A minibinder on the lysine-rich face of a TfoX/Sxy family protein

The target is a TfoX/Sxy family protein from the bacterium Undibacterium; the chain shown may be only one domain of it. The family is best known for its link to natural competence, the uptake of DNA by bacteria. The binder is a minibinder of 94 residues, mostly helical, with a small set of strands. Every statement here about binding rests on a computed score for a modelled interface, and the structures are models too; nothing has been measured.

Target sequence: MATDISFVEFIVDQCRHAGAVRYKKMFGEYALYCDDRVVAFLCDNQFFLKPHPQLKAMLDSVNEAPPYPGAKNYYLLSDELDQPQQLVALIRQAATLFPATKPKVSKRANKSDSK
Starting binder sequence: QSEYEKLLSNLSITVSEEELLDIVEVLQDLGIIPDDYFSDIMTIERISDDTYRLNFNVKKNPNLLYYYKKVESQDYDSLSEEEKKFKDIVKYFQ

Backbone model:
């Protein structure tokens, strides 16, 4: 099914302090990014956290399901969505665990005037 | 010409999940696939824990052929940022 944009905006508001949070429509649902890493999918008004053993260790109980066709199981969150501090901790940790799609090294501006 | 059509008619690439998501984002940005249902133009098959096979139906995806020809024939500096990313992806096809 689809995910309501109001649910997506609720999630963004809950985890805004985790980093540079954004979303993009993908697979008919939404991919959630933090610091240019996909950290979750928002599907069928549910939150699927990208799987990693260190994230699993932060959860009291784990419900697993695939967020999109052909995907591996992600962790389906429920009570965590109403606890912003816990959700932020999970999203921030995920952003450190997964590789960035684009390395951020452009801040070393070293222009030469020899031209 | 016919080498492009032959290459693309049997296109199947194997990638990690991170590569899959990067590729999907670029293909969506160029309009090669939609942001919703696309199973008749591209399919995704998980073959192991972090390994996915992407299969392309080139005959039903003329934008794939168009952009492939464009990025292979035009000067790199004339390409948009998204087209440059697609050229990098095309190297997986080769």
């Amino acid at each position: 099914m689809a995910t309501d944009i109001s649910f997506v905006e609720f999630i963004v508001d809950q985890c805004r302090h985790a980093g540079a949070v954004r979303y993009k429509k993908m697979f008919g649902e939404y991919a959630l990014y933090c610091d240019d890493r996909v950290v979750a999918f928002l599907c069928d008004n549910q939150f699927f956290l990208k799987p990693h053993p260190q994230l699993k260790a932060m959860l009291d109980s784990v419900n697993e399901a695939p967020p999109y066709p052909g995907a591996k199981n992600y962790y389906l969150l429920s009570d965590e969505l109403d606890q912003p501090q816990q959700l932020v901790a999970l999203i921030r940790q995920a952003a450190t665990l997964f590789p960035a799609t684009k390395p951020k090294v452009s801040k070393r501006a070293n222009k030469s005037d020899s031209k | 010409q016919s080498e492009y059509e032959k290459l693309l008619s049997n296109l199947s690439i194997t990638v990690s999940e991170e590569e899959l998501l990067d590729i999907v984002e670029v293909l969506q940005d160029l309009g090669i696939i939609p942001d919703d249902y696309f199973s008749d133009i591209m399919t995704i098959e998980r073959i192991s824990d972090d390994t996915y096979r992407l299969n392309f139906n080139v005959k039903k995806n003329p934008n794939l052929l168009y952009y492939y020809k464009k990025v292979e024939s035009q000067d790199y500096d004339s390409l948009s940022e998204e087209e440059k990313k697609f050229k990098d992806i095309v190297k997986y096809f080769q």

The site on the target combines strands and loops. Its greasy center is formed by Met26, Phe27, Val38 and Phe41, with Tyr33, Tyr68 and Tyr74 nearby. Around it lie lysines, notably Lys24, Lys25, Lys50 and Lys72. The starting binder lays its second helix across this surface. There Leu21 and Val24 meet the greasy center, while Glu17, Glu18, Glu25 and Asp29 face lysines. A loop carrying Asp35 and Phe38, the second strand with Ile44 and Arg46, and Tyr52 on the third strand complete the main contacts.

The first mutant carries Leu20 to Asn, in helix 2, and Arg46 to Met, in strand 2. The double substitution is predicted to reduce affinity for the target sharply, so the parent sequence stays as it is. In the parent, Leu20 only grazes the target's Tyr68, while Arg46 lies against Lys72. The model finds no reliable placement for the mutant, so its new contacts cannot be read. One inference is that polar Asn suits a greasy surface less well than Leu.

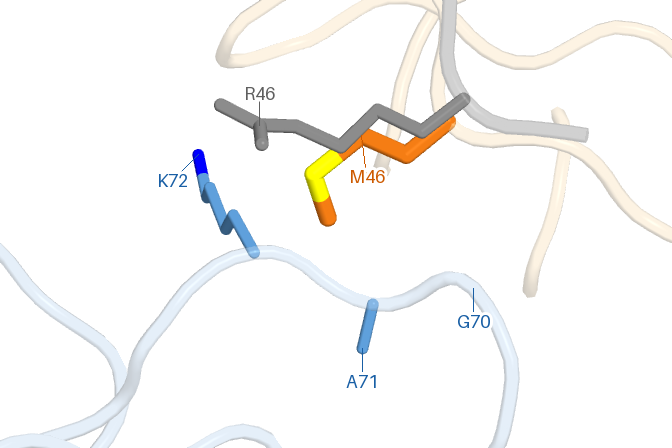
The binder's Arg46 to Met edit near the target's Gly70, Ala71 and Lys72, with the old side chain in gray, the new one in orange and the target residues in blue. The close-ups each come from a single predicted structure, whose polar contacts are dashed; some don't hold up in repeat predictions, and the text doesn't count them.

The next mutant combines Leu21 to Phe, in helix 2, with Asp35 to Glu, in the loop that follows. It is predicted to show weaker binding than the parent sequence, which is kept. Phe21 holds Leu21's contacts with Phe27, Val38 and Phe41 and adds Met26 and Tyr68. Glu35 still lies against Lys25, but its backbone keeps a hydrogen bond only to Gly28, not Phe27. Elsewhere, the binder's Glu25 loses its salt bridge with Lys24 and its hydrogen bond to Tyr33. Those losses may outweigh the larger aromatic contact.

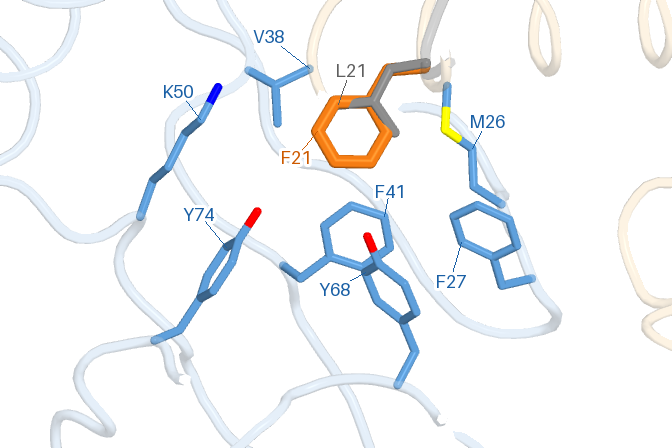
The binder's Leu21 to Phe edit among the target's Met26, Phe27, Val38, Phe41, Lys50, Tyr68 and Tyr74.

Given Asp35 to Glu in the loop and Tyr52 to His in strand 3, the mutant is expected to fall short of the parent sequence in binding the target, and neither edit is carried forward. Glu35 reproduces Asp35's contacts with Lys25, Phe27 and Gly28. Tyr52, however, gives up a side-chain hydrogen bond to the backbone of Lys72, and His52 merely brushes Gly70. The binder also shifts on the surface, so the lost hydrogen bond is only a possible cause.

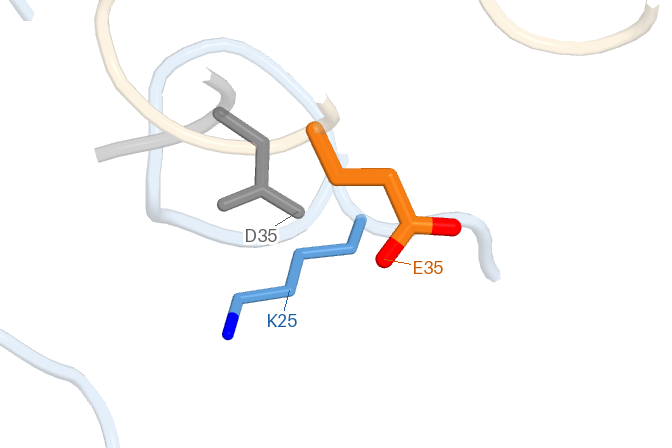
The binder's Asp35 to Glu edit beside the target's Lys25.

Another mutant has four edits: Glu17 to Met and Asp22 to Gln in helix 2, and Asp35 to Phe and Asp36 to Ser in the loop. In it, the predicted bond with the target is much weaker than in the parent sequence, which remains in place. The parent's Glu17 forms salt bridges with Lys50 and Lys72 and a hydrogen bond to Tyr74; Asp22 and Asp36 touch the target only lightly. No trustworthy pose emerges for the mutant. Removing four acidic side chains from a binder that faces lysines is a likely contributor, though the edits cannot be separated.

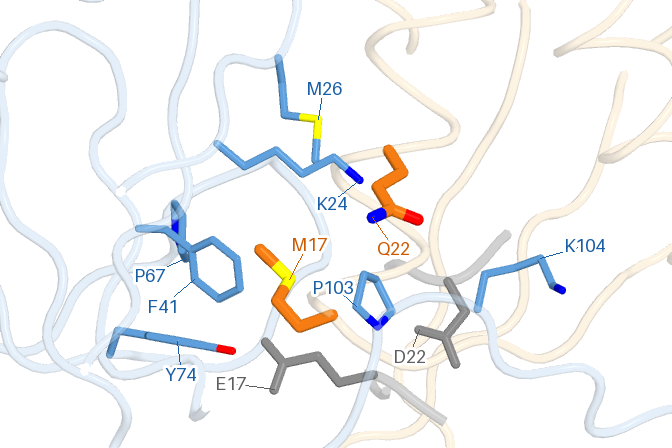
The binder's Glu17 to Met and Asp22 to Gln edits near the target's Lys24, Met26, Phe41, Pro67, Tyr74, Pro103 and Lys104.

Helix 2 is edited again, with Glu18 to Asp and Leu27 to Met. The paired substitution is predicted to enhance affinity for the target, and both edits pass into the new parent sequence. Asp18 keeps the salt bridge with Lys50 and the contact with Pro99 that Glu18 had. Residue 27 has no lasting contact with the target before or after. The listed contacts therefore do not explain the gain.

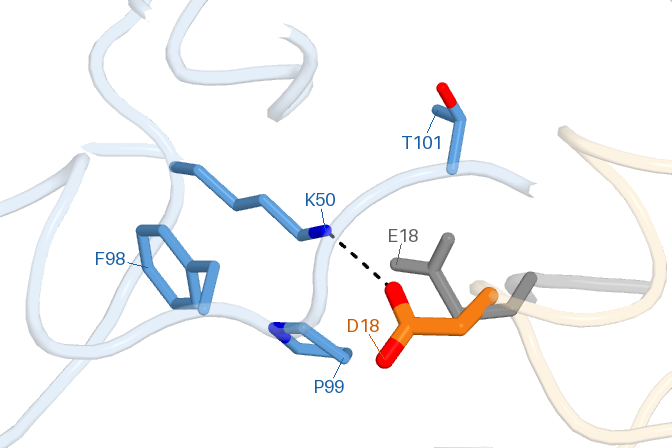
The binder's Glu18 to Asp edit beside the target's Lys50, Phe98, Pro99 and Thr101.

The next mutant pairs Asp22 to Ala, in helix 2, with Lys91 to Glu, in helix 4. It is predicted to bind about on par with the parent sequence, and the parent is retained. Asp22 rests against Thr101, whereas the smaller Ala22 only grazes it. At position 91, a light touch on Ser112 becomes a light touch on Arg108. Both positions are at the margin of the interface, which may be why so little changes.

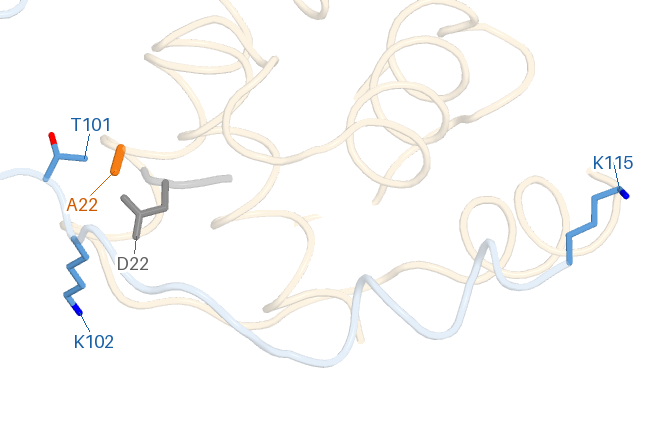
The binder's Asp22 to Ala edit near the target's Thr101, Lys102 and Lys115.

Given Tyr52 to Phe in strand 3 and Lys85 to Glu in helix 4, the mutant is expected to fall short of the parent sequence in binding the target, so both edits are dropped. Phe lacks the hydroxyl of Tyr, and the hydrogen bond to the backbone of Lys72 disappears. Lys85 lies against Lys102, a neighbor of like charge, but Glu85 settles on no partner here. The lost hydrogen bond may matter, yet the pair does not show which edit is responsible.

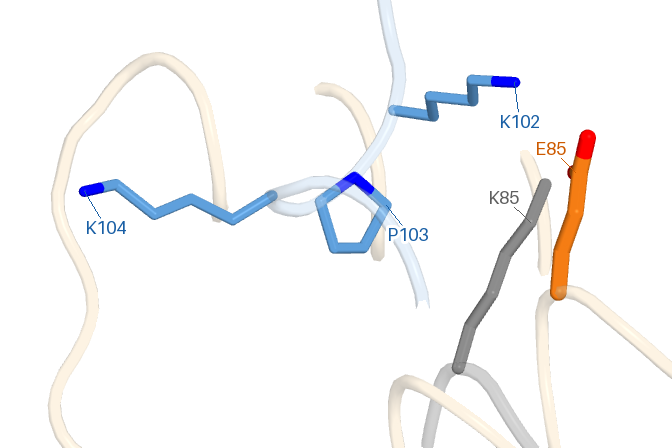
The binder's Lys85 to Glu edit near the target's Lys102, Pro103 and Lys104.

A further mutant brings together Leu21 to Ser and Asp22 to His in helix 2, Asp49 to Val in a loop, and Lys84 to Ala in helix 4. In this mutant, the predicted bond with the target is much weaker than in the parent sequence, which is unchanged. The parent's Leu21 covers Phe27, Val38 and Phe41; Asp22 touches Thr101, Asp49 grazes Lys72, and Lys84 has no steady partner. The mutant's pose is too uncertain to interpret. A plausible reason is that small, polar Ser cannot fill the greasy space left by Leu21.

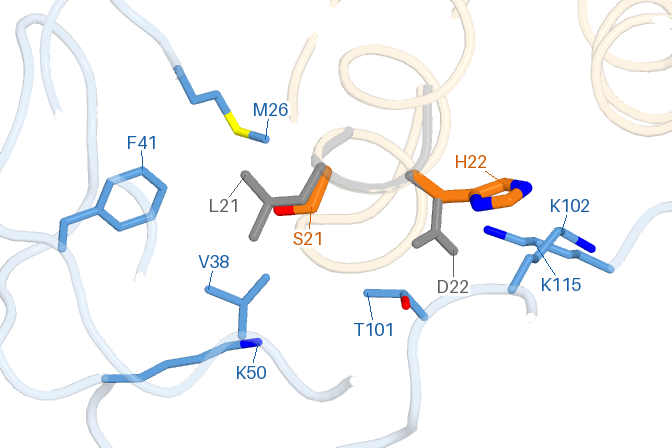
The binder's Leu21 to Ser and Asp22 to His edits near the target's Met26, Val38, Phe41, Lys50, Thr101, Lys102 and Lys115.

Phe38 to Leu, in the loop, is now joined with Tyr52 to Phe, in strand 3. The double substitution is predicted to be roughly neutral with respect to affinity for the target, and the parent sequence continues. Leu38 still covers Phe27, as one greasy side chain replacing another might. Phe52 loses the hydrogen bond to the backbone of Lys72 and only skims Gly70, Ala71 and Lys72. The binder shifts as well, and in this setting losing that hydrogen bond carries no clear predicted cost.

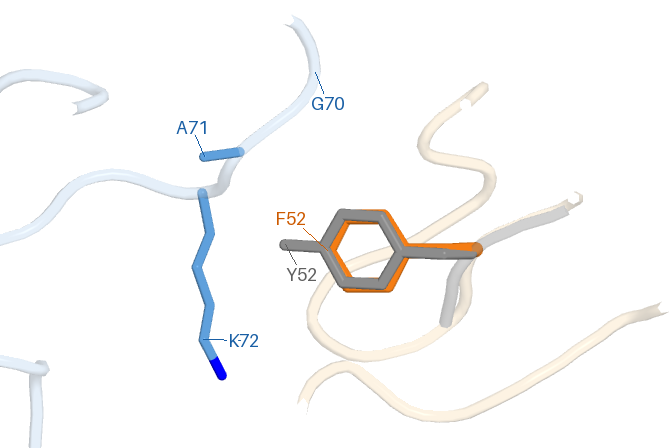
The binder's Tyr52 to Phe edit along the target's Gly70, Ala71 and Lys72.

Another mutant combines Leu21 to Phe and Asp22 to Ser in helix 2, Asp36 to Glu in the loop, and Lys85 to Glu in helix 4. It is predicted to show far stronger binding than the parent sequence, and all four edits are carried forward. Phe21 keeps Leu21's contacts and adds Met26 and Tyr68. Ser22 exchanges a contact with Thr101 for a hydrogen bond to its backbone. Glu36 gains a salt bridge with Lys25, and Glu85 one with Lys107. The binder's Leu20 and Met42 now reach Phe27, and Tyr37 reaches Pro69. Better matched charge and a larger aromatic surface plausibly help together, but no single edit can claim the gain.

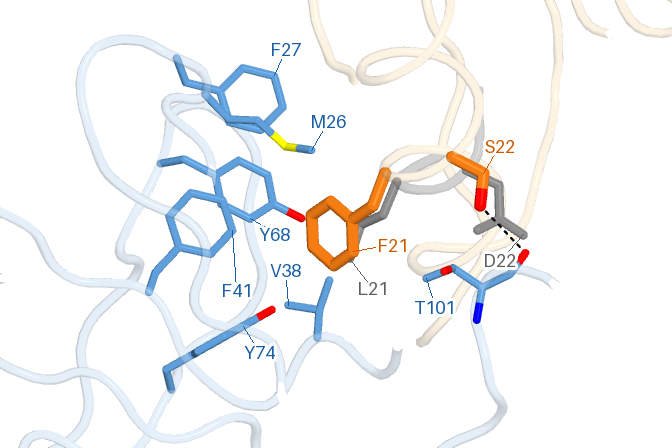
The binder's Leu21 to Phe and Asp22 to Ser edits near the target's Met26, Phe27, Val38, Phe41, Tyr68, Tyr74 and Thr101.

Given Asp18 to Glu, Gln28 to Glu and Asp29 to Ser in helix 2, and Arg46 to Trp in strand 2, the mutant is expected to fall far short of the parent sequence in binding the target; the parent is kept. Glu18 loses Lys50 and Pro99, although Glu17 picks up a salt bridge with Lys50. Position 28 loses its hydrogen bond to the backbone of Lys25, and position 29 its salt bridge with Lys24. Trp46 does gain ground, covering Ala71 and Lys72, with a backbone hydrogen bond to Gly70. As the binder shifts, the polar contacts lost along helix 2 may outweigh this.

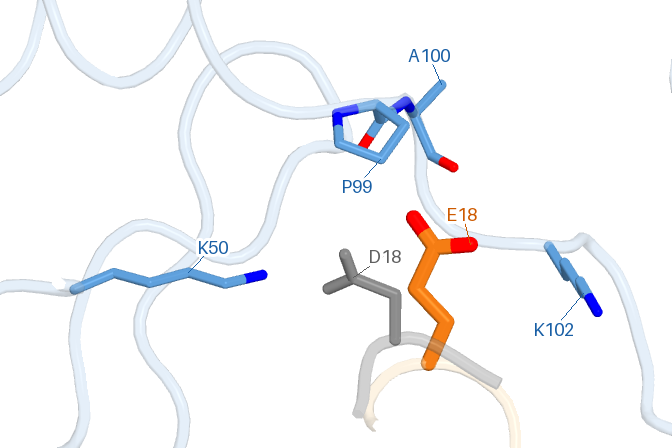
The binder's Asp18 to Glu edit near the target's Lys50, Pro99, Ala100 and Lys102.

The following mutant has Asp18 to Arg and Asp29 to Glu in helix 2, Asp35 to Ser in the loop, and Glu85 to Pro in helix 4. In it, the predicted bond with the target is much weaker than in the parent sequence, which stands. Arg18 still touches Pro99 but loses the salt bridge with Lys50. Glu29 loses Lys24, and Pro85 loses Lys107. Ser35 keeps the contacts of Asp35, including its backbone hydrogen bonds. Placing positive Arg near Lys50 is one likely source of trouble among several.

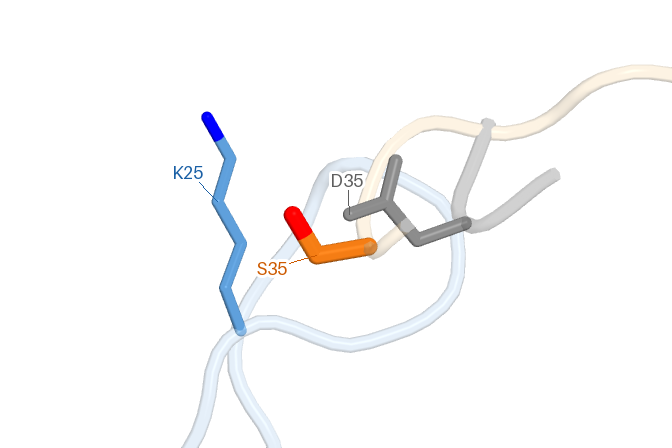
The binder's Asp35 to Ser edit beside the target's Lys25.

Asp35 to Glu, in the loop, is next combined with Ile44 to Trp, in strand 2. The double substitution is predicted to reduce affinity for the target strongly, and the parent sequence is retained. Trp44 keeps Ile44's contacts with Phe27 and Tyr68 and adds a hydrogen bond to the backbone of Pro69. Glu35 loses the backbone hydrogen bond to Phe27, Ser22 loses its bond to Thr101, and Met42 leaves Phe27. The bulk of Trp may disturb its surroundings, but the Asp35 edit could equally contribute.

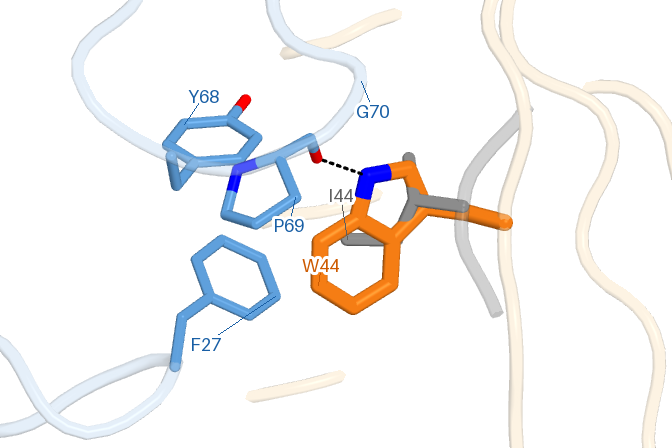
The binder's Ile44 to Trp edit near the target's Phe27, Tyr68, Pro69 and Gly70.

One mutant pairs Ser22 to Ala, in helix 2, with Asp35 to Glu, in the loop. It is predicted to show much weaker binding than the parent sequence, so neither edit is kept. Ala has no hydroxyl, and the hydrogen bond to the backbone of Thr101 is gone. Glu35 keeps Lys25 and Gly28 but not the backbone bond to Phe27. Tyr37 and Met42 also leave Phe27, and Ile44 leaves Tyr68. The missing hydroxyl may account for part of the drop.

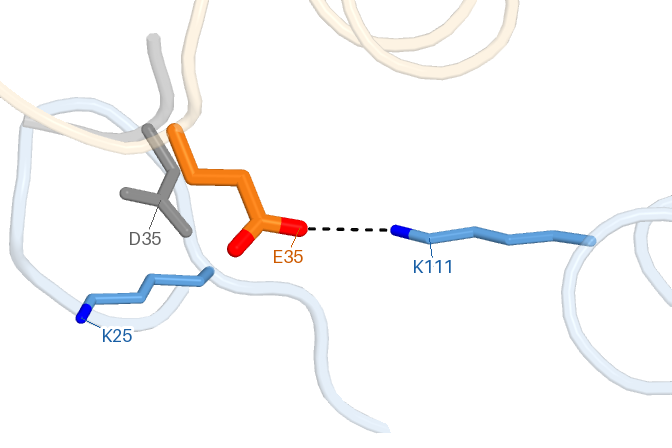
The binder's Asp35 to Glu edit near the target's Lys25 and Lys111.

Given Gln28 to Asn in helix 2, Arg46 to Glu in strand 2, and Glu81 to Gly and Glu85 to Ala in helix 4, the mutant is expected to fall far short of the parent sequence in binding the target, which leaves the parent unchanged. The parent's Gln28 bonds to the backbone of Lys25, Arg46 covers Lys72, and Glu85 pairs with Lys107; Glu81 has no steady contact. The mutant's placement is unreliable. Ala85 cannot form a salt bridge, which is one possible reason among four edits.

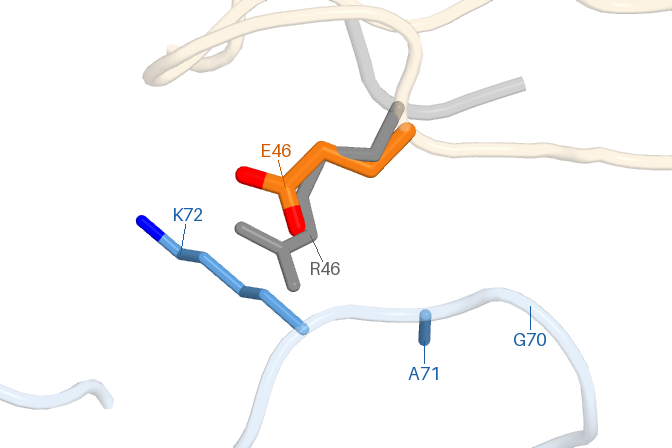
The binder's Arg46 to Glu edit near the target's Gly70, Ala71 and Lys72.

Asp35 to Glu, in the loop, also occurs with Tyr52 to Phe, in strand 3. In this mutant, the predicted bond with the target is much weaker than in the parent sequence, which is kept. Glu35 preserves every listed contact of Asp35. Phe52 loses the hydrogen bond to the backbone of Lys72 and only grazes Tyr68 and Gly70, while Met42 moves off Phe27. The missing Tyr hydroxyl may contribute, but these modest changes do not fully explain so large a drop.

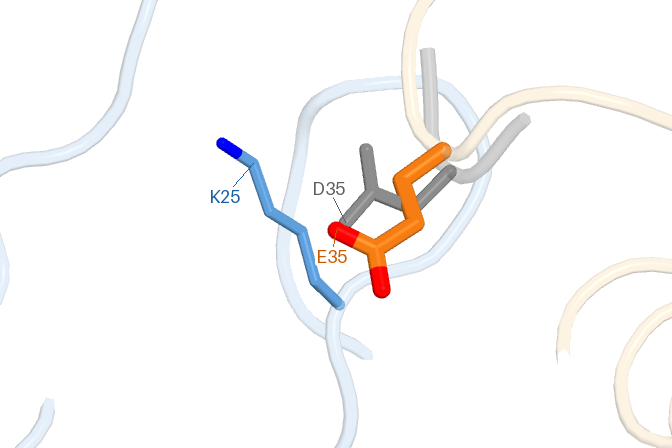
The binder's Asp35 to Glu edit beside the target's Lys25, here in the mutant that also carries Tyr52 to Phe.

In another mutant, Asp35 to Glu accompanies Lys87 to Tyr, in helix 4. The double substitution is predicted to reduce affinity for the target greatly, and the parent sequence remains. Glu35 again keeps Asp35's contacts, and residue 87 has no steady contact in either form. The visible losses are elsewhere: Tyr37 leaves Pro69, Met42 leaves Phe27, and Ile44 leaves Tyr68. The edited positions themselves offer no direct explanation.

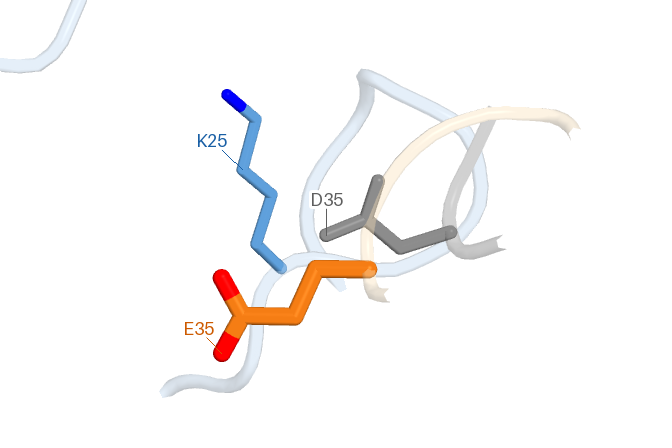
The binder's Asp35 to Glu edit beside the target's Lys25, here in the mutant that also carries Lys87 to Tyr.

The next mutant has Glu17 to Arg and Phe21 to Ile in helix 2, with Ile44 to Thr and Arg46 to Ala in strand 2. It is predicted to show much weaker binding than the parent sequence, and none of the four edits is kept. In the parent, Glu17 pairs with Lys72 and bonds to Tyr68 and Tyr74, Phe21 spans the greasy center, Ile44 covers Phe27 and Tyr68, and Arg46 lies on Lys72. No dependable pose is found for the mutant. Arg17 would put positive charge near Lys72, a plausible part of the loss.

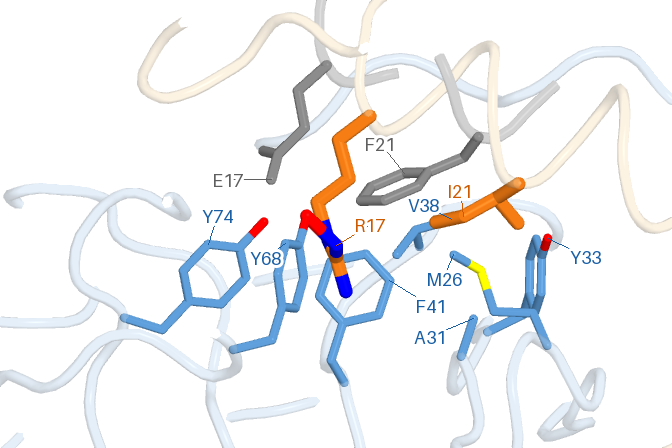
The binder's Phe21 to Ile and Glu17 to Arg edits near the target's Met26, Ala31, Tyr33, Val38, Phe41, Tyr68 and Tyr74.

With all the mutants compared, the best design by prediction is the parent sequence that has stood since Phe21, Ser22, Glu36 and Glu85 came in together. It also carries the earlier Asp18 and Met27, and its predicted binding is far stronger than that of the starting binder.

Final binder sequence: QSEYEKLLSNLSITVSEDELFSIVEVMQDLGIIPDEYFSDIMTIERISDDTYRLNFNVKKNPNLLYYYKKVESQDYDSLSEEEKEFKDIVKYFQ

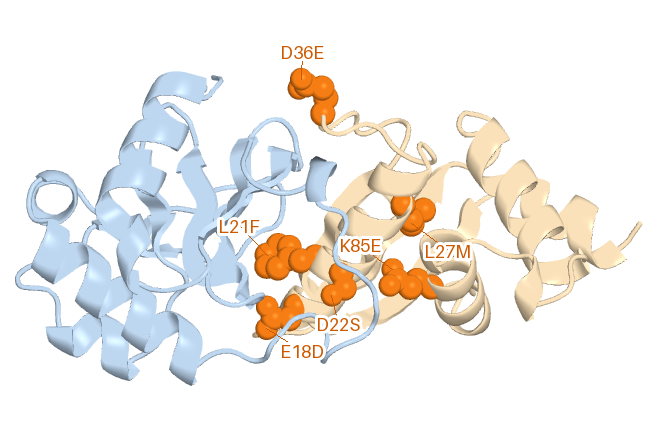
The whole final complex, with the target in pale blue, the binder in pale orange and the side chains that differ from the starting binder as orange spheres.

What this target wants, as far as the predictions show, is a greasy ridge flanked by acids. At the center, position 21 favors a large hydrophobic side chain. Phe reaches Met26, Phe27, Val38, Phe41 and Tyr68, yet it appears both in a mutant predicted to bind less well and in one predicted to bind far better, so its benefit may depend on its company. Ser and Ile at this position occur only in mutants predicted to fare far worse. Val24, Met42 and Ile44 extend the greasy contact, and neither Trp nor Thr at 44 appears in a successful combination.

Around that center, the predictions favor acids facing lysines: Glu17 toward Lys72, Asp18 toward Lys50, Asp29 toward Lys24, Glu36 toward Lys25 and Glu85 toward Lys107. Acid alone is not enough, since Glu at 18 or 29 loses the salt bridge in the later mutants, and Glu85 finds its lysine in some settings but not in others. Positive charge at 17 or 18 is probably best avoided, though it was tried only alongside other edits.

Hydrogen bonds to the target's backbone come from Ser22, Gln28 and Tyr52. They seem worth keeping, though mutants with Phe at 52 range from neutral to far worse by prediction, depending on its partners. Arg46 is also best left alone, as Met, Trp, Glu and Ala all appear there only in mutants predicted to bind much less well, always with other edits. Asp35 deserves the same caution: every mutant that changes it is predicted to bind less well, even when its contacts survive, but it is never changed alone, so its own share remains unsettled.